# Interface mutations in a nanobody designed against an Actinomycetota thioesterase

The target was a thioesterase from Actinomycetota.

Target sequence: MIETASVTHVVTADDTALALGSGDLEVLATPRVLAWIEEATCAALDLQPGQTSVGTRVDLEHLAASPVGAEVTATATVLLTDGRLVRFQVVAQDASGTLLASGEVRRVVVDRERFLSRITPVGD

Starting nanobody, numbered sequentially: QVQLVESGGGVVQPGRSLRLSCAASGFTFDNRILGWYRQAPGKQRELVASIITNVDLTNYADSVKGRFTISRDNSKNTMYLQMNSLKPEDTAVYYCATWPILRGRGRSYGHWGQGTQVTVSS

Folding the sequences together gives this model.
């Protein structure tokens, strides 16, 4: 039974708000924190072959800045599974365990091929 | 060895309160996830309340928000669930659980108590 997962990254110049265009400072971008958080939510799921998951809701507070070179750990814990809907408590912490971000993420477990079949390709 | 022992369950009338305790050994409460889960007959186990100890960040299931409070006492290595305004739908086996927060990329495997029965009926 898998109910929590973590991922750790070191902030690079490519992870900054300046680099991503989400701000003008050379500090870890909020969208990048979310990306690492979602990586943790995916790692916390125990999917069967042919399944995937898609994010459907994000509620996130980004509470502290992180410089290039800082180590960040994102952790996701399953709060509730309701059919295919999974709700996660999420947090990001620095190397000392200090809170950087927190919130909730929802993902829906879907059949990969069925999900993709509902998407109209661009130019068709 | 990590161990968790629940106590404080019982049979109570609707509207009453109970306080569950979870005594921990083999670890300290530094940078961990601590949680209370419950499982009613024929239902999946669900999170009731959690706390991330390093930052004291709490979370509650919608069904218990405002009625239940998770807390801890580091000097006794014990966490608690204060359950107020109990309803028949709160009837379940309640489990405490803990996970370390691991650096790197990995899943954390939980340690669980044996469970304590809470029954709310008139």
């Amino acid at each position: 039974m898998i109910e929590t997962a973590s991922v750790t990254h070191v902030v690079t110049a490519d992870d900054t708000a300046l680099a991503l265009g989400s701000g003008d400072l050379e500090v870890l971008a909020t969208p990048r924190v979310l990306a690492w958080i979602e990586e943790a939510t995916c790692a916390a799921l125990d999917l069967q072959p042919g399944q995937t998951s898609v994010g459907t809701r994000v509620d996130l507070e980004h509470l502290a800045a992180s410089p290039v070179g800082a180590e960040v750990t994102a952790t996701a814990t399953v709060l509730l599974t309701d059919g295919r809907l999974v709700r996660f408590q999420v947090v990001a912490q620095d190397a000392s365990g200090t809170l950087l971000a927190s919130g909730e993420v929802r993902r829906v477990v879907v059949d990969r091929e069925r999900f993709l079949s509902r998407i109209t390709p661009v130019g068709d | 060895q990590v161990q968790l022992v629940e106590s404080g369950g019982g049979v109570v009338q609707p509207g009453r309160s109970l306080r569950l305790s979870c005594a921990a050994s083999g670890f300290t409460f530094d940078n961990r996830i601590l949680g209370w889960y419950r499982q009613a007959p024929g239902k999946q186990r669900e999170l009731v309340a959690s706390i991330i100890t390093n930052v004291d960040l709490t979370n509650y299931a919608d069904s218990v928000k405002g009625r239940f409070t998770i807390s801890r006492d580091n000097s006794k290595n014990t966490m608690y669930l204060q359950m107020n305004s109990l309803k028949p739908e709160d009837t379940a086996v309640y489990y405490c659980a803990t996970w370390p927060i691991l650096r790197g990329r990995g899943r954390s495997y939980g340690h669980w108590g044996q469970g304590t029965q809470v029954t709310v009926s008139s």

All structures and outcomes below were predicted computationally, and none was measured.

## CDR2 and the CDR3 backbone pairing

The first mutant carried tyrosine in place of Val55 in the binder's CDR2. It outperformed the starting design in silico and became the baseline. Valine had only rested against target Leu99, whereas tyrosine also hydrogen-bonded to target Gln93 and the Gly97 backbone. Its long aromatic side chain and polar tip probably suited this partly polar, partly hydrophobic patch.

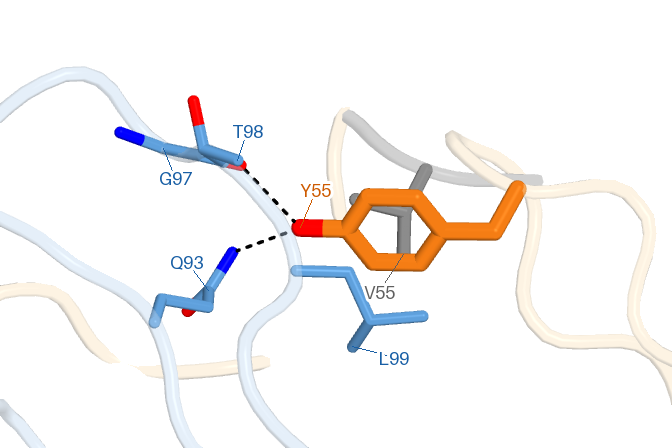
Tyrosine (new side chain, orange) in place of Val55 (old side chain, gray), with target Gln93, Gly97, Thr98 and Leu99 in blue. Only one of the repeated predictions is pictured each time, with dashes for its possible hydrogen bonds; a bond that most other predictions lack is treated as absent in the text.

In CDR3, serine in place of Pro100 and histidine in place of Leu102 together reduced predicted binding and were dropped. Ser100 lacked proline's contact with target Thr4. His102 lost leucine's packing along target Thr4 to Ser6 and a backbone hydrogen bond to Thr75. Either polar replacement could have been responsible.

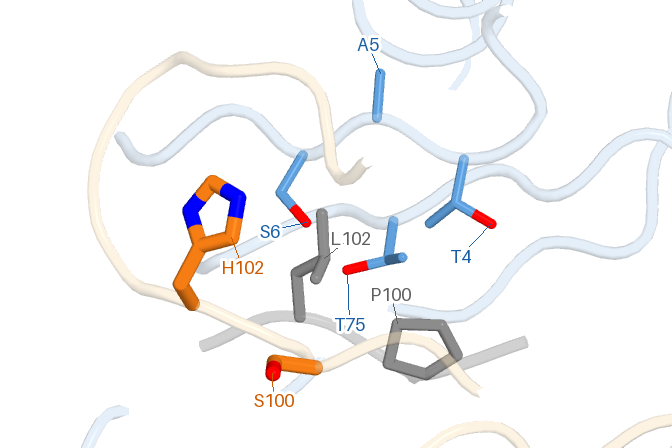
Serine and histidine in place of Pro100 and Leu102, with target Thr4 to Ser6 and Thr75.

A CDR3 mutant with alanine in place of Ile101 and leucine in place of Tyr109 ranked far below the baseline. Ile101 had lain against target Thr75 and Val91, and Tyr109 against target Met1 and Ile2. Smaller side chains may have removed needed packing, but the mutant could not be placed reliably on the target.

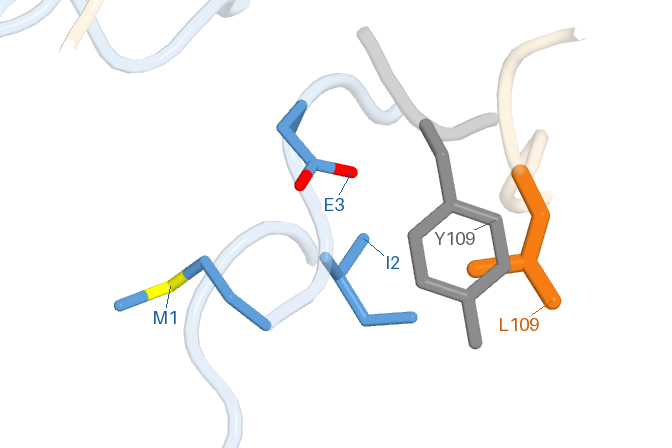
Leucine in place of Tyr109, with target Met1, Ile2 and Glu3.

With threonine in place of Arg105 and glycine in place of Ser108, both in CDR3, the modelled interface improved, and this mutant became the baseline. Thr105 kept arginine's backbone hydrogen bond to target Thr8, while its short, branched side chain added packing against Val7 and a bond to the Thr8 backbone. Gly108 preserved the backbone pairing with target Glu3 and Thr4 on the same strand.

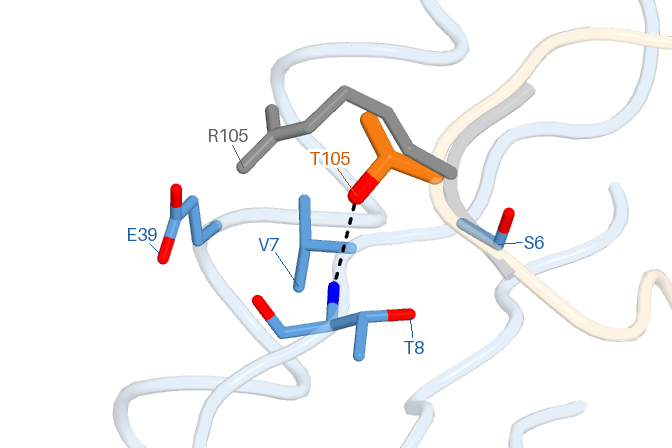
Threonine in place of Arg105, with target Ser6, Val7, Thr8 and Glu39.

## Around target Gln89 and the N-terminal strand

Valine in place of Ile52 in CDR2 left predicted binding essentially unchanged and was not adopted. Both residues packed against target Gln89, so isoleucine's extra carbon appeared dispensable.

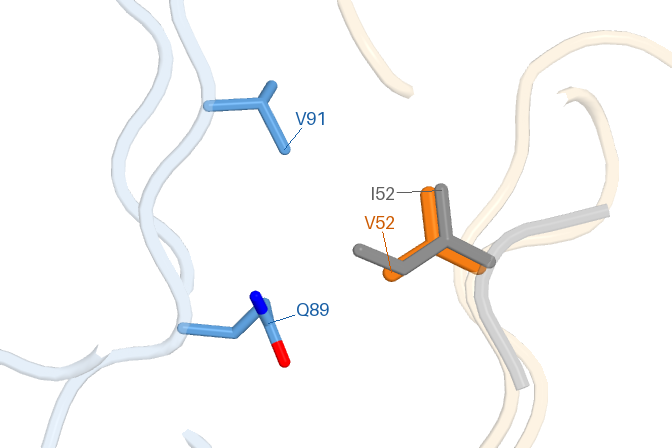
Valine in place of Ile52, with target Gln89 and Val91.

Alanine in place of Gly110 in CDR3 ranked about level with the baseline, which was retained. Glycine's backbone hydrogen bond to target Glu3 gave way to a glancing contact at no evident cost.

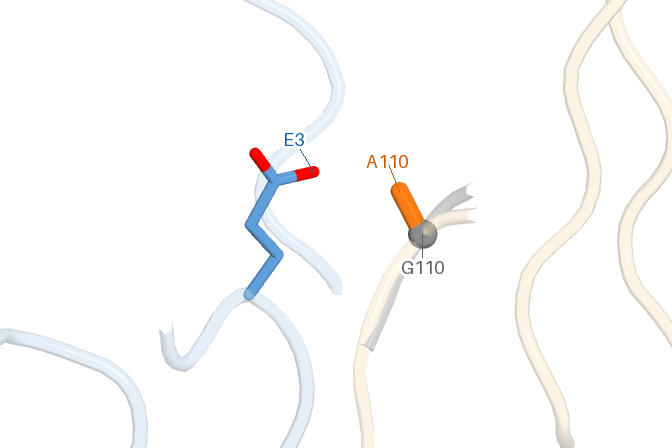
Alanine in place of Gly110, with target Glu3.

Arginine in place of Thr105, combined with proline in place of Tyr109, was computed to be strongly unfavorable. Arg105 only grazed the strand that threonine had engaged, and Pro109 gave up the packing against target Met1 and Ile2. Binder Gly108 also lost its bond to target Glu3, perhaps because proline constrained the neighboring backbone.

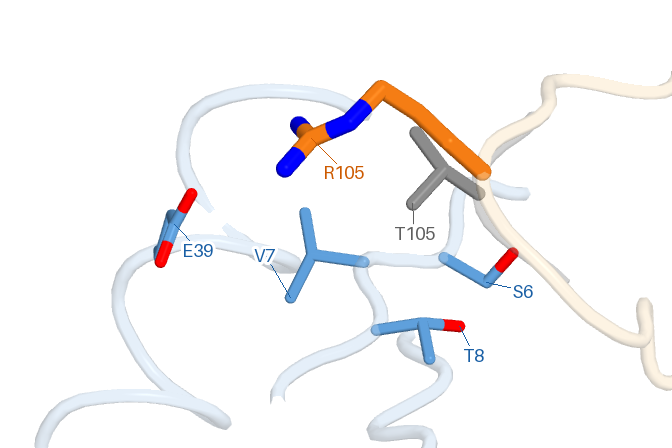
Arginine in place of Thr105, with target Ser6, Val7, Thr8 and Glu39.

Serine in place of Gly108 made no appreciable difference in silico, and glycine stayed. Backbone pairing with target Glu3 and Thr4 persisted. This reversal pointed to Thr105 as the source of the earlier joint gain.

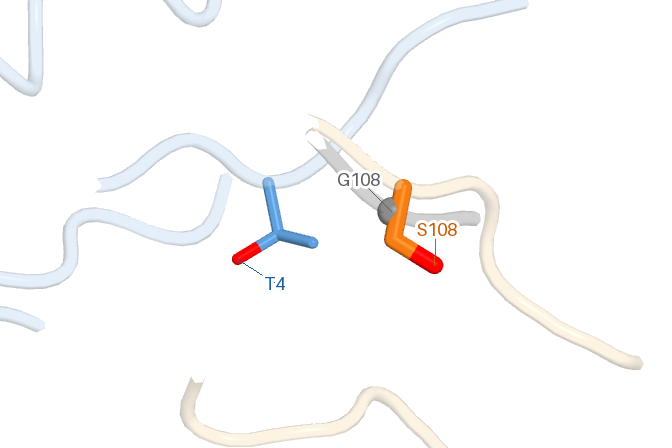
Serine in place of Gly108, with target Thr4.

## CDR2 beside the target loop at Gly97

With alanine in place of Tyr55, the design underperformed the baseline in silico. A methyl group could not replace tyrosine's hydrogen bonds to target Gln93 and Gly97, and it scarcely reached Leu99.

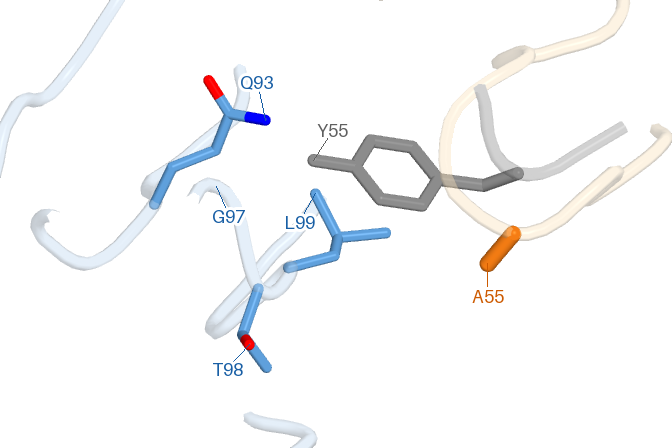
Alanine in place of Tyr55, with target Gln93 and Gly97 to Leu99.

Valine in place of Tyr55 sharply reduced predicted binding, so tyrosine was kept. Valine maintained contact with target Leu99 but lost the same hydrogen bonds, suggesting that this packing alone was insufficient. The contacts did not explain why it fared worse than alanine.

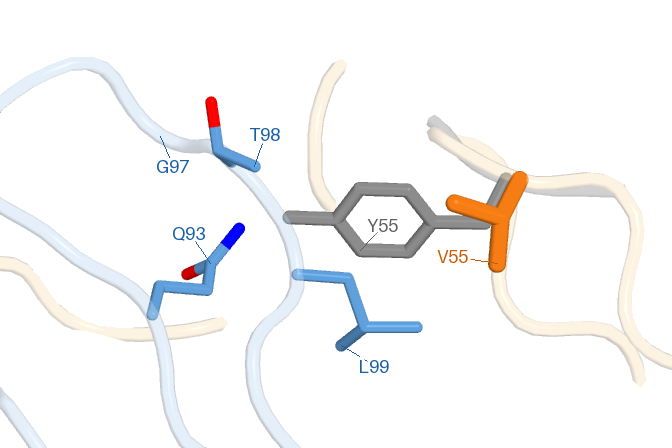
Valine in place of Tyr55, with target Gln93 and Gly97 to Leu99.

## The CDR3 glycines and the Gln93 patch

Proline in place of Asn31 in CDR1, with alanine in place of Gly106 in CDR3, was computed to be roughly neutral and was not carried forward. Pro31 lost asparagine's hydrogen bond to target Gln93, while Ala106 kept the backbone bonds to target Ser6. The CDR1 bond therefore seemed dispensable in this setting.

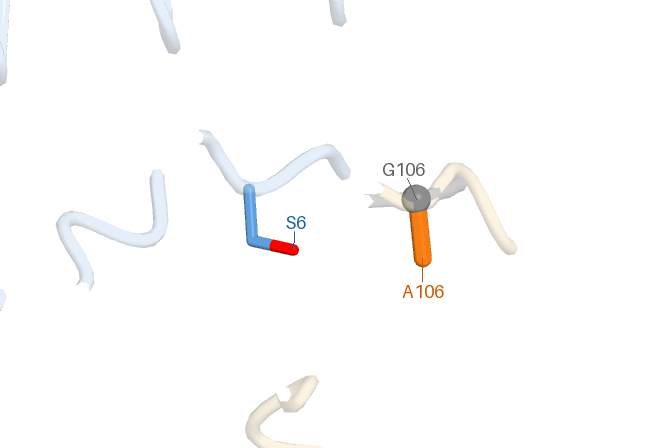
Alanine in place of Gly106, with target Ser6.

With phenylalanine in place of Gly108, the modelled interface deteriorated markedly. The ring lay against target Thr4 and Ala5, but the backbone bond to Glu3 disappeared. Binder Tyr37 also lost its hydrogen bond to target Leu79, and binder Trp99 its packing there. The added bulk may have shifted how the nanobody sat.

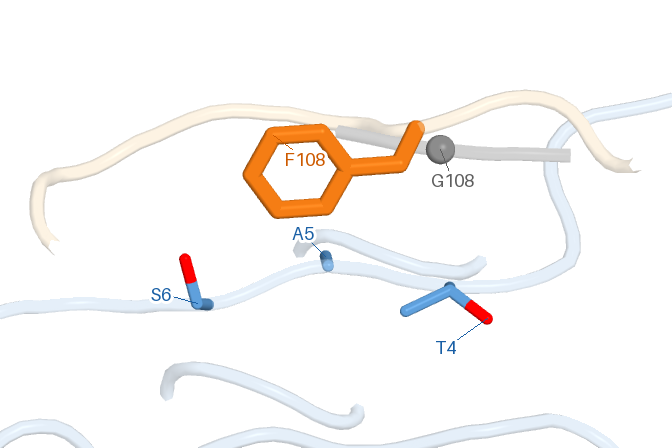
Phenylalanine in place of Gly108, with target Thr4, Ala5 and Ser6.

The mutant combining serine in place of Gly108 with alanine in place of Gly110 ranked far lower than the baseline, although each mutation had been tolerated alone. Both positions lost their hydrogen bonds to target Glu3, as did binder Trp99. This stretch may have needed the flexibility of at least one glycine to follow the target strand.

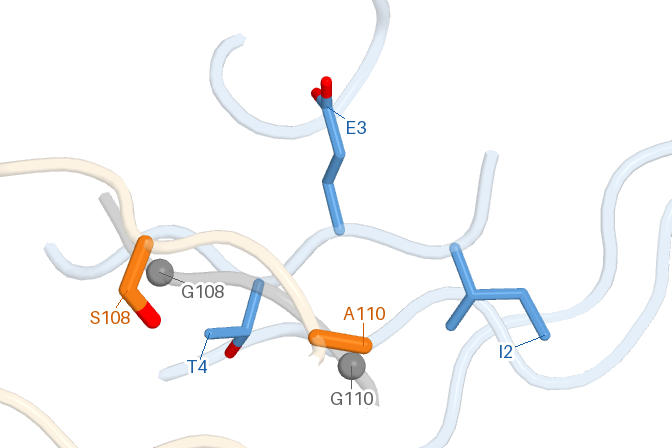
Serine and alanine in place of Gly108 and Gly110, with target Ile2, Glu3 and Thr4.

Valine in place of Tyr55, paired with proline in place of Arg103 in CDR3, greatly underperformed in silico and was discarded. Pro103 made a backbone hydrogen bond to target Thr73, which arginine had only brushed, but tyrosine's bonds to target Gln93 and Gly97 were gone. Valine alone had already caused a large drop, leaving proline's effect uncertain.

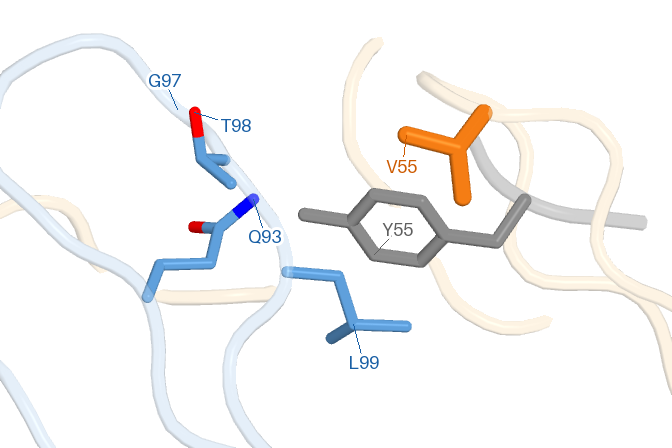
Valine in place of Tyr55 in the double mutant, with target Gln93 and Gly97 to Leu99.

Valine in place of Ile52, together with glutamine in place of Gly104 in CDR3, improved predicted binding and gave a new baseline. Val52 still packed against target Gln89. Gln104 lost glycine's backbone bond to target Ser6 and only skimmed Ser6 and Thr8. Binder Trp99 gained contact with target Thr4, while binder Leu102 lost its contacts with target Ala5, Ser6 and Thr75. Since Val52 alone had been neutral, the gain probably required Gln104, although the contacts did not show why.

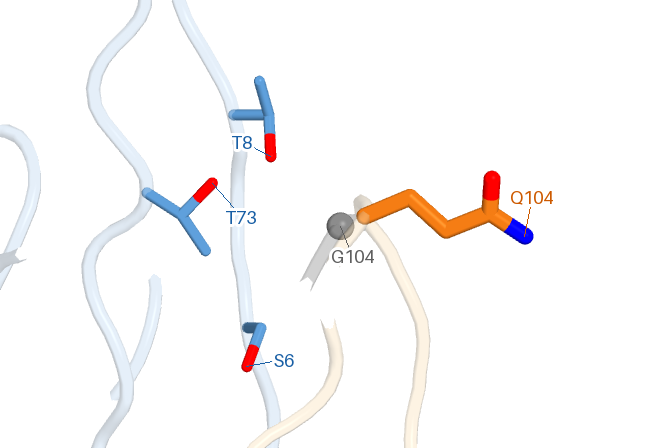
Glutamine in place of Gly104, with target Ser6, Thr8 and Thr73.

Serine in place of Gly106 and glutamine in place of Gly108 were together computed to be highly unfavorable, and neither was kept. Their backbone bonds to target Ser6 and Thr4, respectively, survived, so the contacts offered no clear explanation. Crowding at position 108 would fit the phenylalanine result, but neither mutation was tried alone.

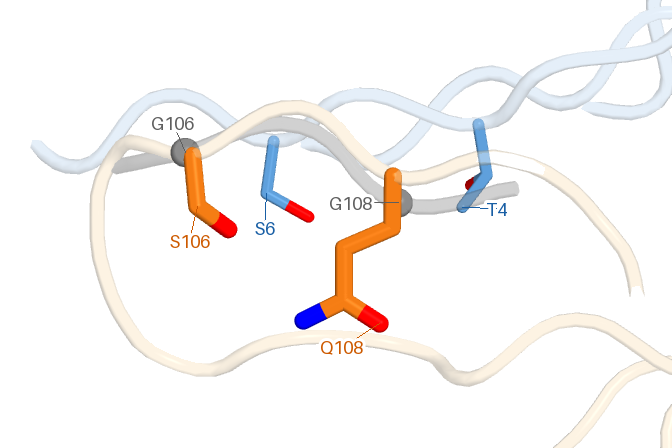
Serine and glutamine in place of Gly106 and Gly108, with target Thr4 and Ser6.

## The interface as a whole

The best design carried Val52, Tyr55, Gln104, Thr105 and Gly108. It ranked far above the starting nanobody, and its interface was predicted with confidence.

Final sequence: QVQLVESGGGVVQPGRSLRLSCAASGFTFDNRILGWYRQAPGKQRELVASIVTNYDLTNYADSVKGRFTISRDNSKNTMYLQMNSLKPEDTAVYYCATWPILRQTGRGYGHWGQGTQVTVSS

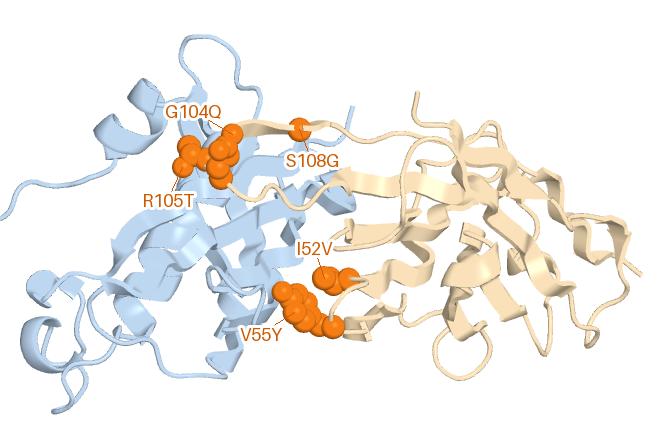
The final complex, with the target in pale blue, the binder in pale orange and side chains that differ from the start as orange spheres.

The predictions favored a CDR3 running along the target's N-terminal strand, with binder Gly106 and Gly108 paired to the backbone of target Ser6 and Thr4. They preferred threonine at binder position 105, where it engaged target Val7 and Thr8, and tyrosine at position 55, where it combined packing against target Leu99 with hydrogen bonds to Gln93 and Gly97. Either isoleucine or valine served at position 52, and glutamine at 104 was favored alongside valine for unclear reasons. Binder Ile33, Tyr37, Leu47 and Trp99 supplied hydrophobic and aromatic packing around target Thr77 and Leu79, although they were never varied.

The models disfavored small nonpolar residues at binder position 55, bulk at 108, and replacing both Gly108 and Gly110. On the weaker evidence of double mutants, they also favored keeping the packing side chains of binder Pro100, Ile101, Leu102 and Tyr109.